An antibody Fv against a Cucujiformia lipocalin/fatty-acid binding protein

The antibody covers a helical stretch of the target and the loops and strand edges beside it, a surface mixing exposed hydrophobic side chains with basic ones. The target is a lipocalin/cytosolic fatty-acid binding domain-containing protein from Cucujiformia, possibly just one domain of it. All structures and binding outcomes here are computed predictions, not measurements.

Target: MVLIEGKYAHQKSENLDEYFKANGVPYIPRKMMCSTNPTVEISKSGDKWTITTTTMFRTVAYTFKLGEGYEEHMPGTVLKSTTTLEGDKLITVCVAPNGSETVRTYSFSDEGMILTYKHKESQQEAIRHFKRL

Starting Fv: VH: DVQLQESGPSLVKPSQTLSLTCSVTGDSVDSNIWSWIRKFPGNRLEYMGFVLKKGETKYNPSLKSRISITRDTSKNQYYLDLNSVTTEDTATYYCANLEGDYWGQGTLVTVSA VL: DIVLTQSPATLSVTPGNSVSLSCRASQSVFDELHWYQQKSHESPRLLIKYADERISGIPSRFSGSGSGTDFTLSINSVETEDFGMYFCQQRLQLPITFGGGTKLEIK

This is the structural model for those sequences.
Amino acid sequence: MVLIEGKYAHQKSENLDEYFKANGVPYIPRKMMCSTNPTVEISKSGDKWTITTTTMFRTVAYTFKLGEGYEEHMPGTVLKSTTTLEGDKLITVCVAPNGSETVRTYSFSDEGMILTYKHKESQQEAIRHFKRL
Amino acid sequence: DVQLQESGPSLVKPSQTLSLTCSVTGDSVDSNIWSWIRKFPGNRLEYMGFVLKKGETKYNPSLKSRISITRDTSKNQYYLDLNSVTTEDTATYYCANLEGDYWGQGTLVTVSA
Amino acid sequence: DIVLTQSPATLSVTPGNSVSLSCRASQSVFDELHWYQQKSHESPRLLIKYADERISGIPSRFSGSGSGTDFTLSINSVETEDFGMYFCQQRLQLPITFGGGTKLEIK
Repeated sequence: MVLIEGKYAHQKSENLDEYFKANGVPYIPRKMMCSTNPTVEISKSGDKWTITTTTMFRTVAYTFKLGEGYEEHMPGTVLKSTTTLEGDKLITVCVAPNGSETVRTYSFSDEGMILTYKHKESQQEAIRHFKRL
Repeated sequence: DVQLQESGPSLVKPSQTLSLTCSVTGDSVDSNIWSWIRKFPGNRLEYMGFVLKKGETKYNPSLKSRISITRDTSKNQYYLDLNSVTTEDTATYYCANLEGDYWGQGTLVTVSA
Repeated sequence: DIVLTQSPATLSVTPGNSVSLSCRASQSVFDELHWYQQKSHESPRLLIKYADERISGIPSRFSGSGSGTDFTLSINSVETEDFGMYFCQQRLQLPITFGGGTKLEIK
């Protein structure tokens, strides 16, 4: 049984710039997002989950119920997102207004969390590695 | 308690290179995105360029052939070189981080024969 | 280049009254707009980031609003220390650009 709730500190990333570029993130927000070392906190209260991402620039939190849509605000767009729990992984599917789709997968272990990003149309992928705090 | 301080000449002759130093304390020069901004007489601000954490630079296209931003991690400083200056480059020059929450005091550079 | 047009160029106000400063972008910058204050002989001071997020330590009488192309900085009950220049800055794309500024002065 892997614990999902907790705080996670960013260790390293792979291919973030190309991923965000493929997603159409404007240059300045893209470079800022790629240069951050976020802290992610995942918590649950009843049937509601909250994922809070803190960087030196901003703190952003989303609260949702599994399987129910919610809005995520990204530079230049607003996404319709749905998060599900499949086994011990959280999977967030995001749909942009133009219909393009991205998927984030949170995979957990005793050591930390791996956040995998995939942009379906371009097949670009990126990874952030986090250590459990 | 990050602090930035510009230093360099206050007078530069036309056609010469304007060279300025920004000394950074309270943060490492390779742990932030550092920039140069200038303010012309008449209160017009111009963003000149910046250097990313990994050393890549981006410059305002209006200055592309004349500007260079470099850094020295051992001295914890970063630099502006502006080549072939004219009187139109007379301005107060600021170092700042890209987020804009840390600024130096600014240094007035006059370009005059 | 994204042009930011600030109006009015000069705003005269009696301390205690409220004012609004306008910044209009030539194209949508979403919420990627910052507001700076610059008093005489001082460096710019970041007041508001991302259109409406007040920086820690900035008095609550300052607030930002808007998105897209039309942005407003509001100062509720202006104090004598608030006089000076105010600039908006877009950070969506290169080159990063500033507005021409609004001078806030005592009436």

Numbering is sequential along each chain. HC and LC mark the antibody's heavy and light chains, and residues without a chain label are the target's. Each step modifies the best design so far and is compared with it.

1. HC Phe50Ala, HC Leu52Ile and LC Leu92Phe together have a strongly negative predicted effect. The original side chains cover target Ile28, Lys31 and Pro26, respectively. The variant has no reliable docked structure, so the damage cannot be located, and the starting design stays.

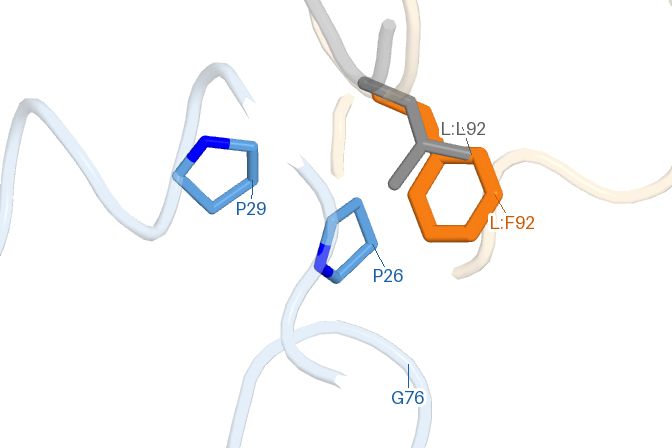
LC Leu92Phe near target Pro26, Pro29 and Gly76, with the old side chain gray, the new one orange and target residues blue. Each close-up shows one of several predicted models, with close polar atoms joined by dashes; a bond that most other predictions lack is treated as absent in the text.

2. For LC Gln93Tyr, the predicted effect is large and positive. In CDR-L3, the glutamine only grazes target Ile28, whereas the tyrosine lies against Pro26, a pairing that probably benefits from aromatic rings stacking well on proline. LC Glu32 leaves Pro29, but HC Glu56 gains a hydrogen bond to Tyr27, LC Phe30 reaches Thr77 and LC Leu92 reaches Pro75. The substitution is carried forward.

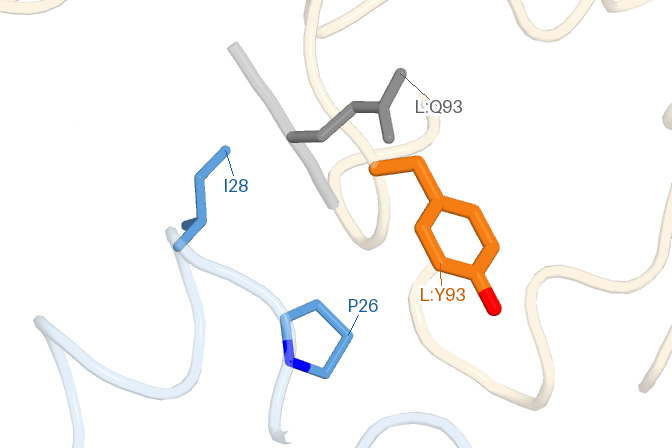
LC Gln93Tyr with target Pro26 and Ile28.

3. Combining HC Leu52Phe, LC Phe30Leu and LC Tyr50Thr gives a sharply negative predicted effect. The change alters the contact with target Lys31 and removes the rings lying on Gly76 to Val78 and on Arg58. No trustworthy pose emerges to show which matters most.

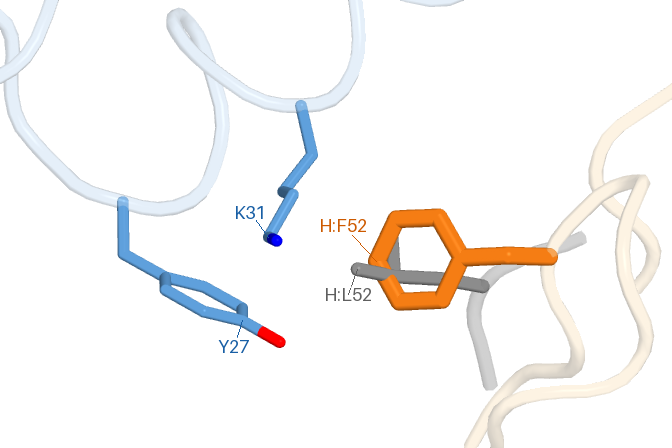
HC Leu52Phe with target Tyr27 and Lys31.

4. With LC Phe30Leu and LC Tyr50His, the predicted effect is again strongly negative. Placement on the target remains uncertain even with HC Leu52 intact. Smaller side chains may cover the Gly76 to Val78 patch and Arg58 less well, although their contributions cannot be separated.

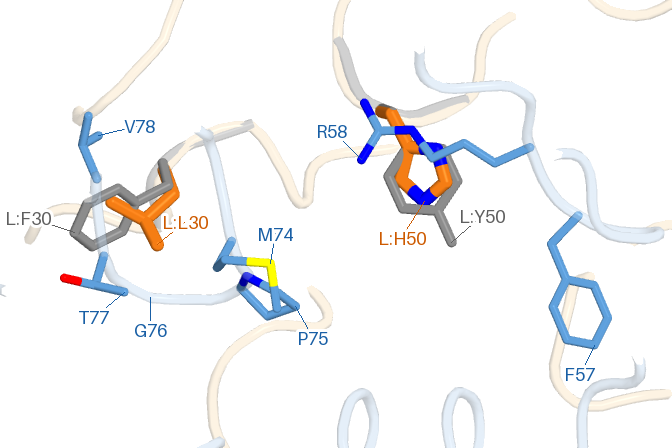
LC Phe30Leu and LC Tyr50His, laid onto the earlier design's pose, with target Phe57, Arg58 and Met74 to Val78.

5. LC Leu92Tyr with LC Leu94Trp is negative in predicted effect. The tyrosine adds target Pro29 to the leucine's contacts, while the tryptophan keeps Ile28 but loses Tyr27. LC Tyr93 also comes off Pro26, and LC Phe30 off Thr77. The extra bulk in CDR-L3 may undo the fit gained in step 2.

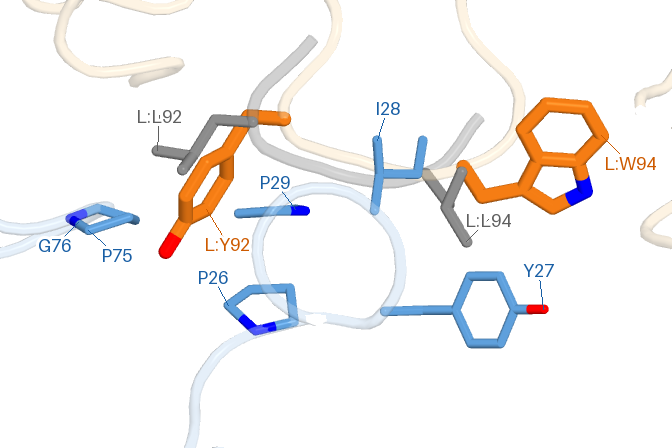
LC Leu92Tyr and LC Leu94Trp with target Pro26 to Pro29, Pro75 and Gly76.

6. The predicted effect of HC Phe50Met and LC Arg91Gly is neutral. Methionine only brushes target Ile28, where phenylalanine rests against both Tyr27 and Ile28. LC position 91 makes marginal contact with either residue. Neither original side chain seems essential, but with no gain, both stay.

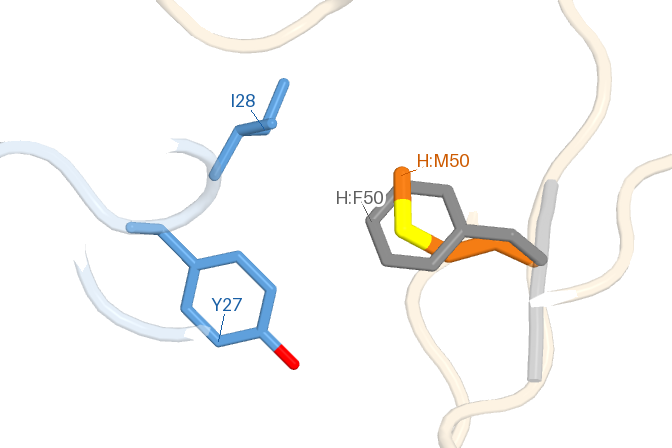
HC Phe50Met with target Tyr27 and Ile28.

7. LC Tyr50Gln, on its own, has a negative predicted effect. The CDR-L2 tyrosine lies along target Arg58, which glutamine scarcely reaches. The salt bridge from LC Asp31 to that arginine also goes, though HC Glu99 picks up Met32. The ring probably gives the arginine a flat surface that holds it near its acidic partners.

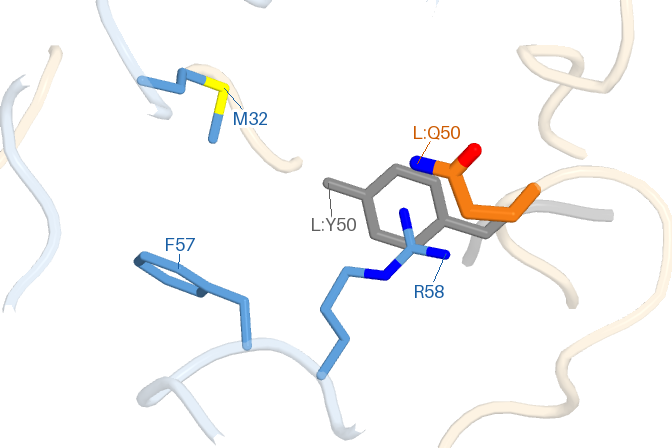
LC Tyr50Gln with target Met32, Phe57 and Arg58.

8. HC Ile33Phe and LC Arg91Ile produce a positive predicted effect. The CDR-H1 isoleucine has no consistent contact, but phenylalanine extends to target Lys31, Met32 and Ser35 on the helix. HC Glu99 also gains Met32, while LC position 91 stays peripheral. The new ring is a plausible cause, but removing a positive charge near a basic surface could also help. Both substitutions are kept.

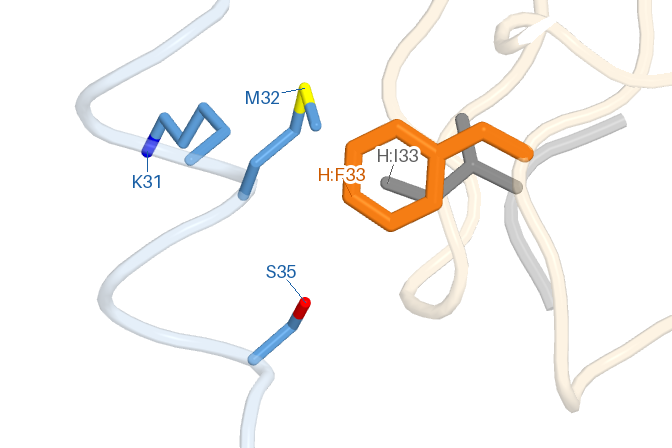
HC Ile33Phe with target Lys31, Met32 and Ser35.

9. For HC Phe33Tyr, HC Phe50Tyr and HC Leu52Phe, the predicted effect is heavily negative. HC Tyr33 hydrogen-bonds to the backbone of target Lys31 but loses Ser35, HC Tyr50 loosens from Tyr27, and HC Phe52 trades Tyr27 and Lys31 for Ser35. HC Lys53 loses its hold on Ser35, and HC Glu56 its salt bridge to Lys31. Enlarging these neighbors together may crowd CDR-H2 out of position.

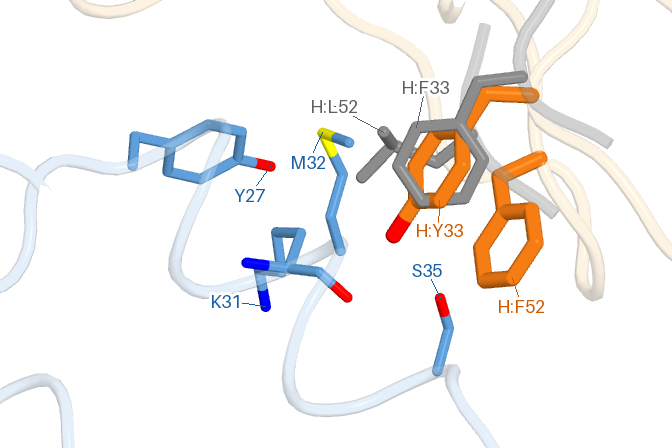
HC Phe33Tyr and HC Leu52Phe with target Tyr27, Lys31, Met32 and Ser35.

10. A large negative predicted effect follows HC Lys58Gln, LC Glu32Ala and LC Tyr50Thr. Glutamine preserves the contact with target Tyr27, but alanine gives up a faint one with Pro75, which LC Leu92 also leaves. Threonine no longer reaches Arg58, and the LC Asp31 salt bridge disappears. The resemblance to step 7 suggests the missing tyrosine contributes.

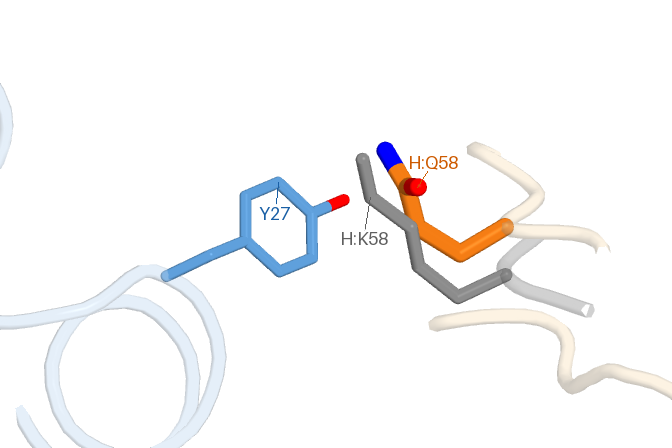
HC Lys58Gln with target Tyr27.

11. HC Phe50Leu plus LC Ile96Phe comes out neutral in predicted effect. HC position 50 shifts from target Tyr27 to Ile28, which LC position 96 still covers and HC Leu52 now joins. LC Glu32 settles against Pro75. This added packing may offset the loss of the HC Glu56 and LC Asp31 salt bridges and of HC Lys53's packing against Ser35. Neither substitution is retained.

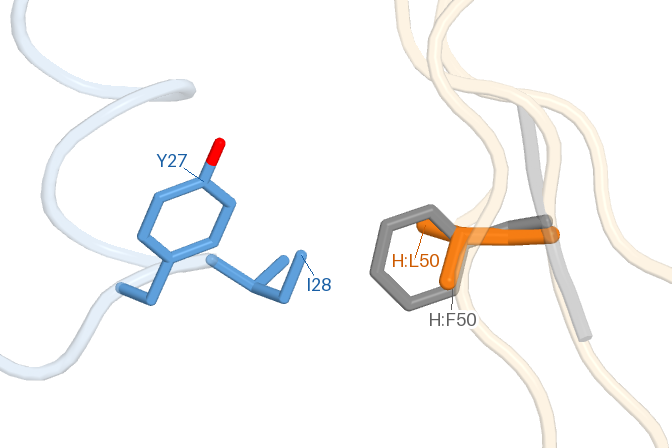
HC Phe50Leu with target Tyr27 and Ile28.

12. The predicted effect of HC Phe33Leu with LC Tyr50Asn is markedly negative. Leucine loses target Lys31 and only skims Met32 and Ser35. Asparagine hydrogen-bonds to Arg58, and LC Glu32 gains a salt bridge to it, yet these polar contacts apparently cannot make up for the two rings.

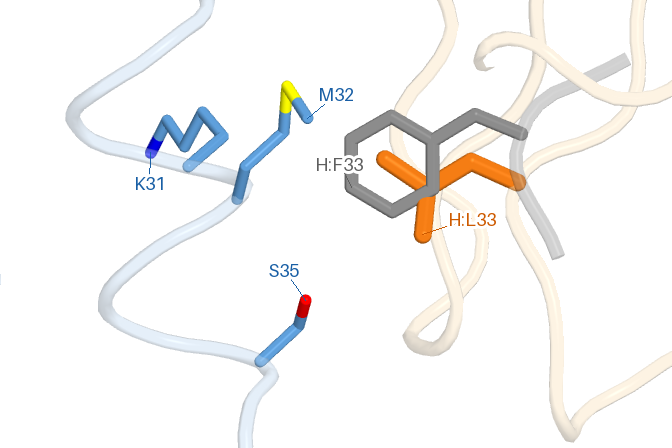
HC Phe33Leu with target Lys31, Met32 and Ser35.

13. With HC Phe33Arg and LC Lys49Arg, the predicted effect is negative. The LC framework arginine keeps lysine's hydrogen bond to the backbone of target Phe57 and adds packing there. HC Arg33 replaces broad helix coverage with a hydrogen bond to Ser35, which HC Lys53 abandons. Lost packing and a positive charge near Lys31 are both plausible costs.

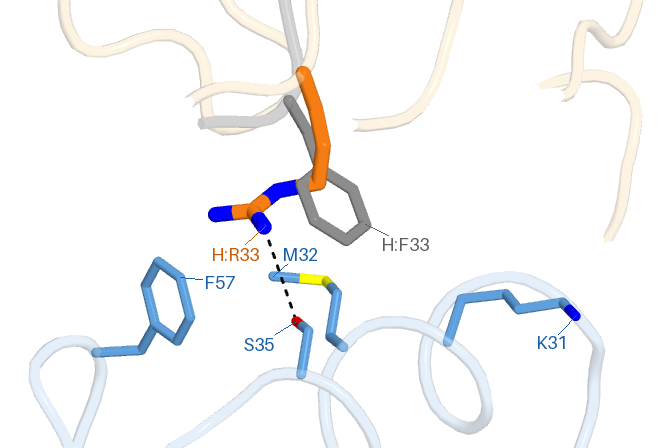
HC Phe33Arg with target Lys31, Met32, Ser35 and Phe57.

14. HC Leu52Thr, HC Glu99Met and LC Leu94Trp have a positive predicted effect. Threonine loses target Tyr27 and retreats from Lys31, methionine keeps Phe57 but loses Met32, and tryptophan keeps Ile28 but loses Tyr27. These thinner contacts do not explain the gain, though methionine in CDR-H3 may suit hydrophobic Phe57 better than a carboxylate does. All three are carried forward, including the tryptophan that accompanied a loss in step 5.

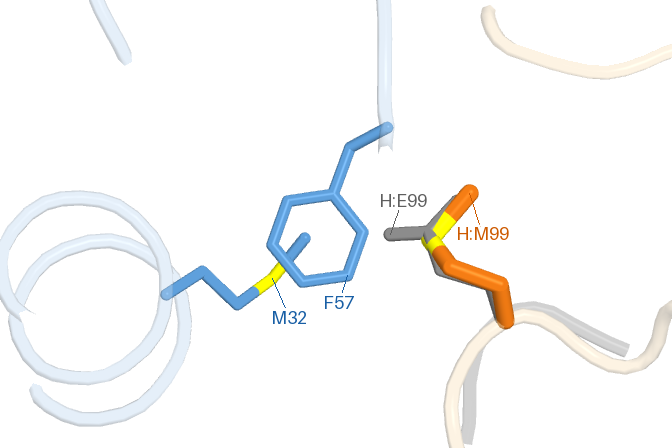
HC Glu99Met with target Met32 and Phe57.

15. HC Lys53Pro, LC Glu32Tyr and LC Trp94Pro yield a neutral predicted effect. HC Pro53 stays against target Ser35 but cannot donate lysine's hydrogen bond to its backbone. LC Tyr32 firms up the contact with Pro75, LC Pro94 still meets Ile28, and LC Leu92 leaves Gly76. Gains and losses may cancel, and the step 14 design stays.

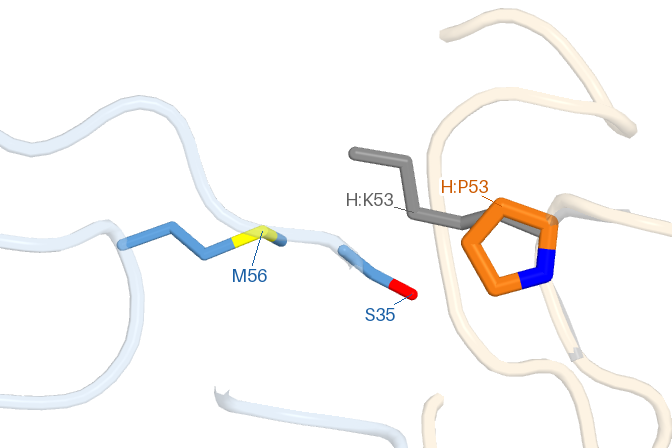
HC Lys53Pro with target Ser35 and Met56.

16. For HC Lys53His, LC Glu53Gln and LC Ile96Thr, the predicted effect is negative. Histidine touches target Ser35 without the backbone hydrogen bond, and threonine offers Ile28 a more polar neighbor. Glutamine forfeits the salt bridge to Arg58, although LC Glu32 forms another. Since step 15 tolerates losing that hydrogen bond, the LC changes may matter more.

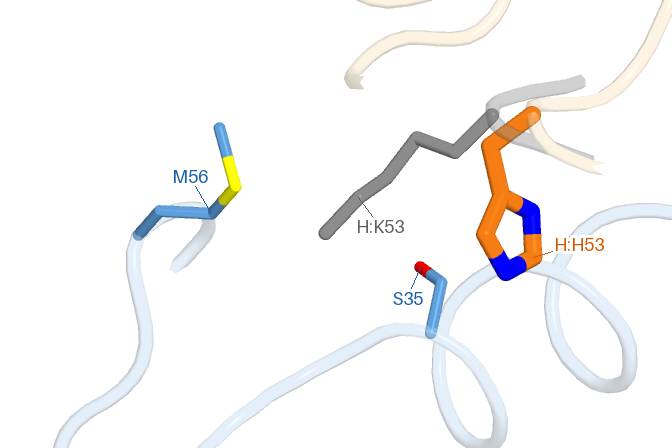
HC Lys53His with target Ser35 and Met56.

17. HC Leu98Val with LC Tyr50Val gives a strongly negative predicted effect. The valines still contact target Met32 and Arg58, respectively, but the arginine's salt bridge passes from LC Glu53 to LC Glu32. Short, branched side chains probably cover these long partners less fully.

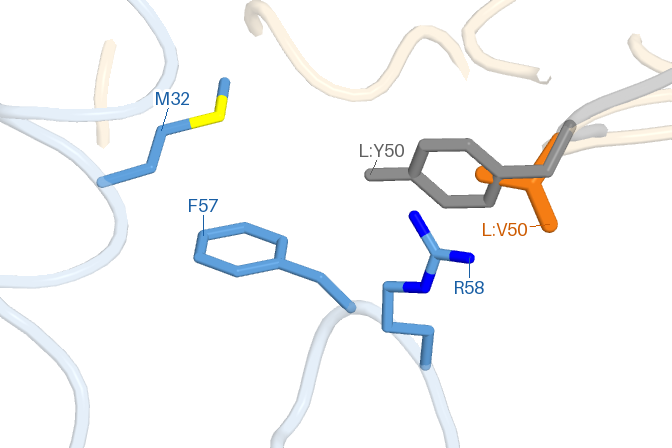
LC Tyr50Val with target Met32, Phe57 and Arg58.

The best design overall comes from step 14 and carries HC Ile33Phe, Leu52Thr and Glu99Met with LC Arg91Ile, Gln93Tyr and Leu94Trp. Its modelled interface is confident, and its predicted improvement over the start is large.

Final Fv: VH: DVQLQESGPSLVKPSQTLSLTCSVTGDSVDSNFWSWIRKFPGNRLEYMGFVTKKGETKYNPSLKSRISITRDTSKNQYYLDLNSVTTEDTATYYCANLMGDYWGQGTLVTVSA VL: DIVLTQSPATLSVTPGNSVSLSCRASQSVFDELHWYQQKSHESPRLLIKYADERISGIPSRFSGSGSGTDFTLSINSVETEDFGMYFCQQILYWPITFGGGTKLEIK

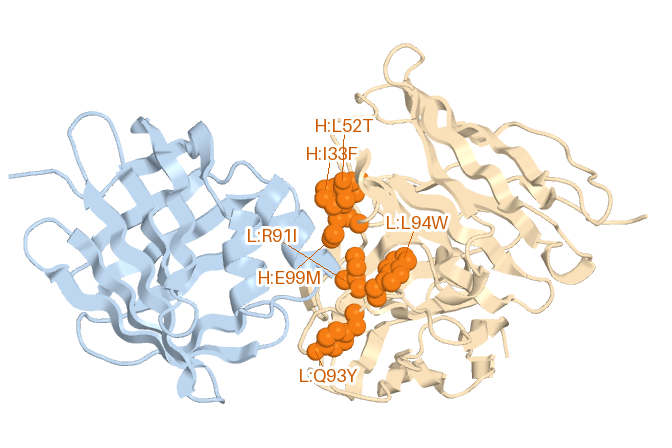
The final complex, with the target pale blue, the antibody pale orange and side chains that differ from the start as orange spheres.

The predictions favor aromatic coverage of this target, supported by complementary charges. The clearest cases, each tested alone, are LC Tyr93 against target Pro26 and LC Tyr50 along Arg58, where LC Asp31 and LC Glu53 supply salt bridges. Evidence from combined substitutions also favors HC Phe33 on the helix at Lys31 and Ser35, and LC Phe30 over Gly76 to Val78.

The best model places hydrophobic side chains at HC 98 for target Met32, HC 99 for Phe57 and LC 92 for Pro26 and Pro75. Those around Ile28, at HC 50, LC 94 and LC 96, appear to tolerate varied nonpolar shapes. At the edges, HC Glu56 pairs with Lys31, while HC Lys53 and LC Lys49 hydrogen-bond to the target backbone.

The predictions disfavor replacing LC Tyr50, exchanging well-placed rings for polar contacts, and enlarging several neighbors at once around HC 33, 50 and 52 or in CDR-L3.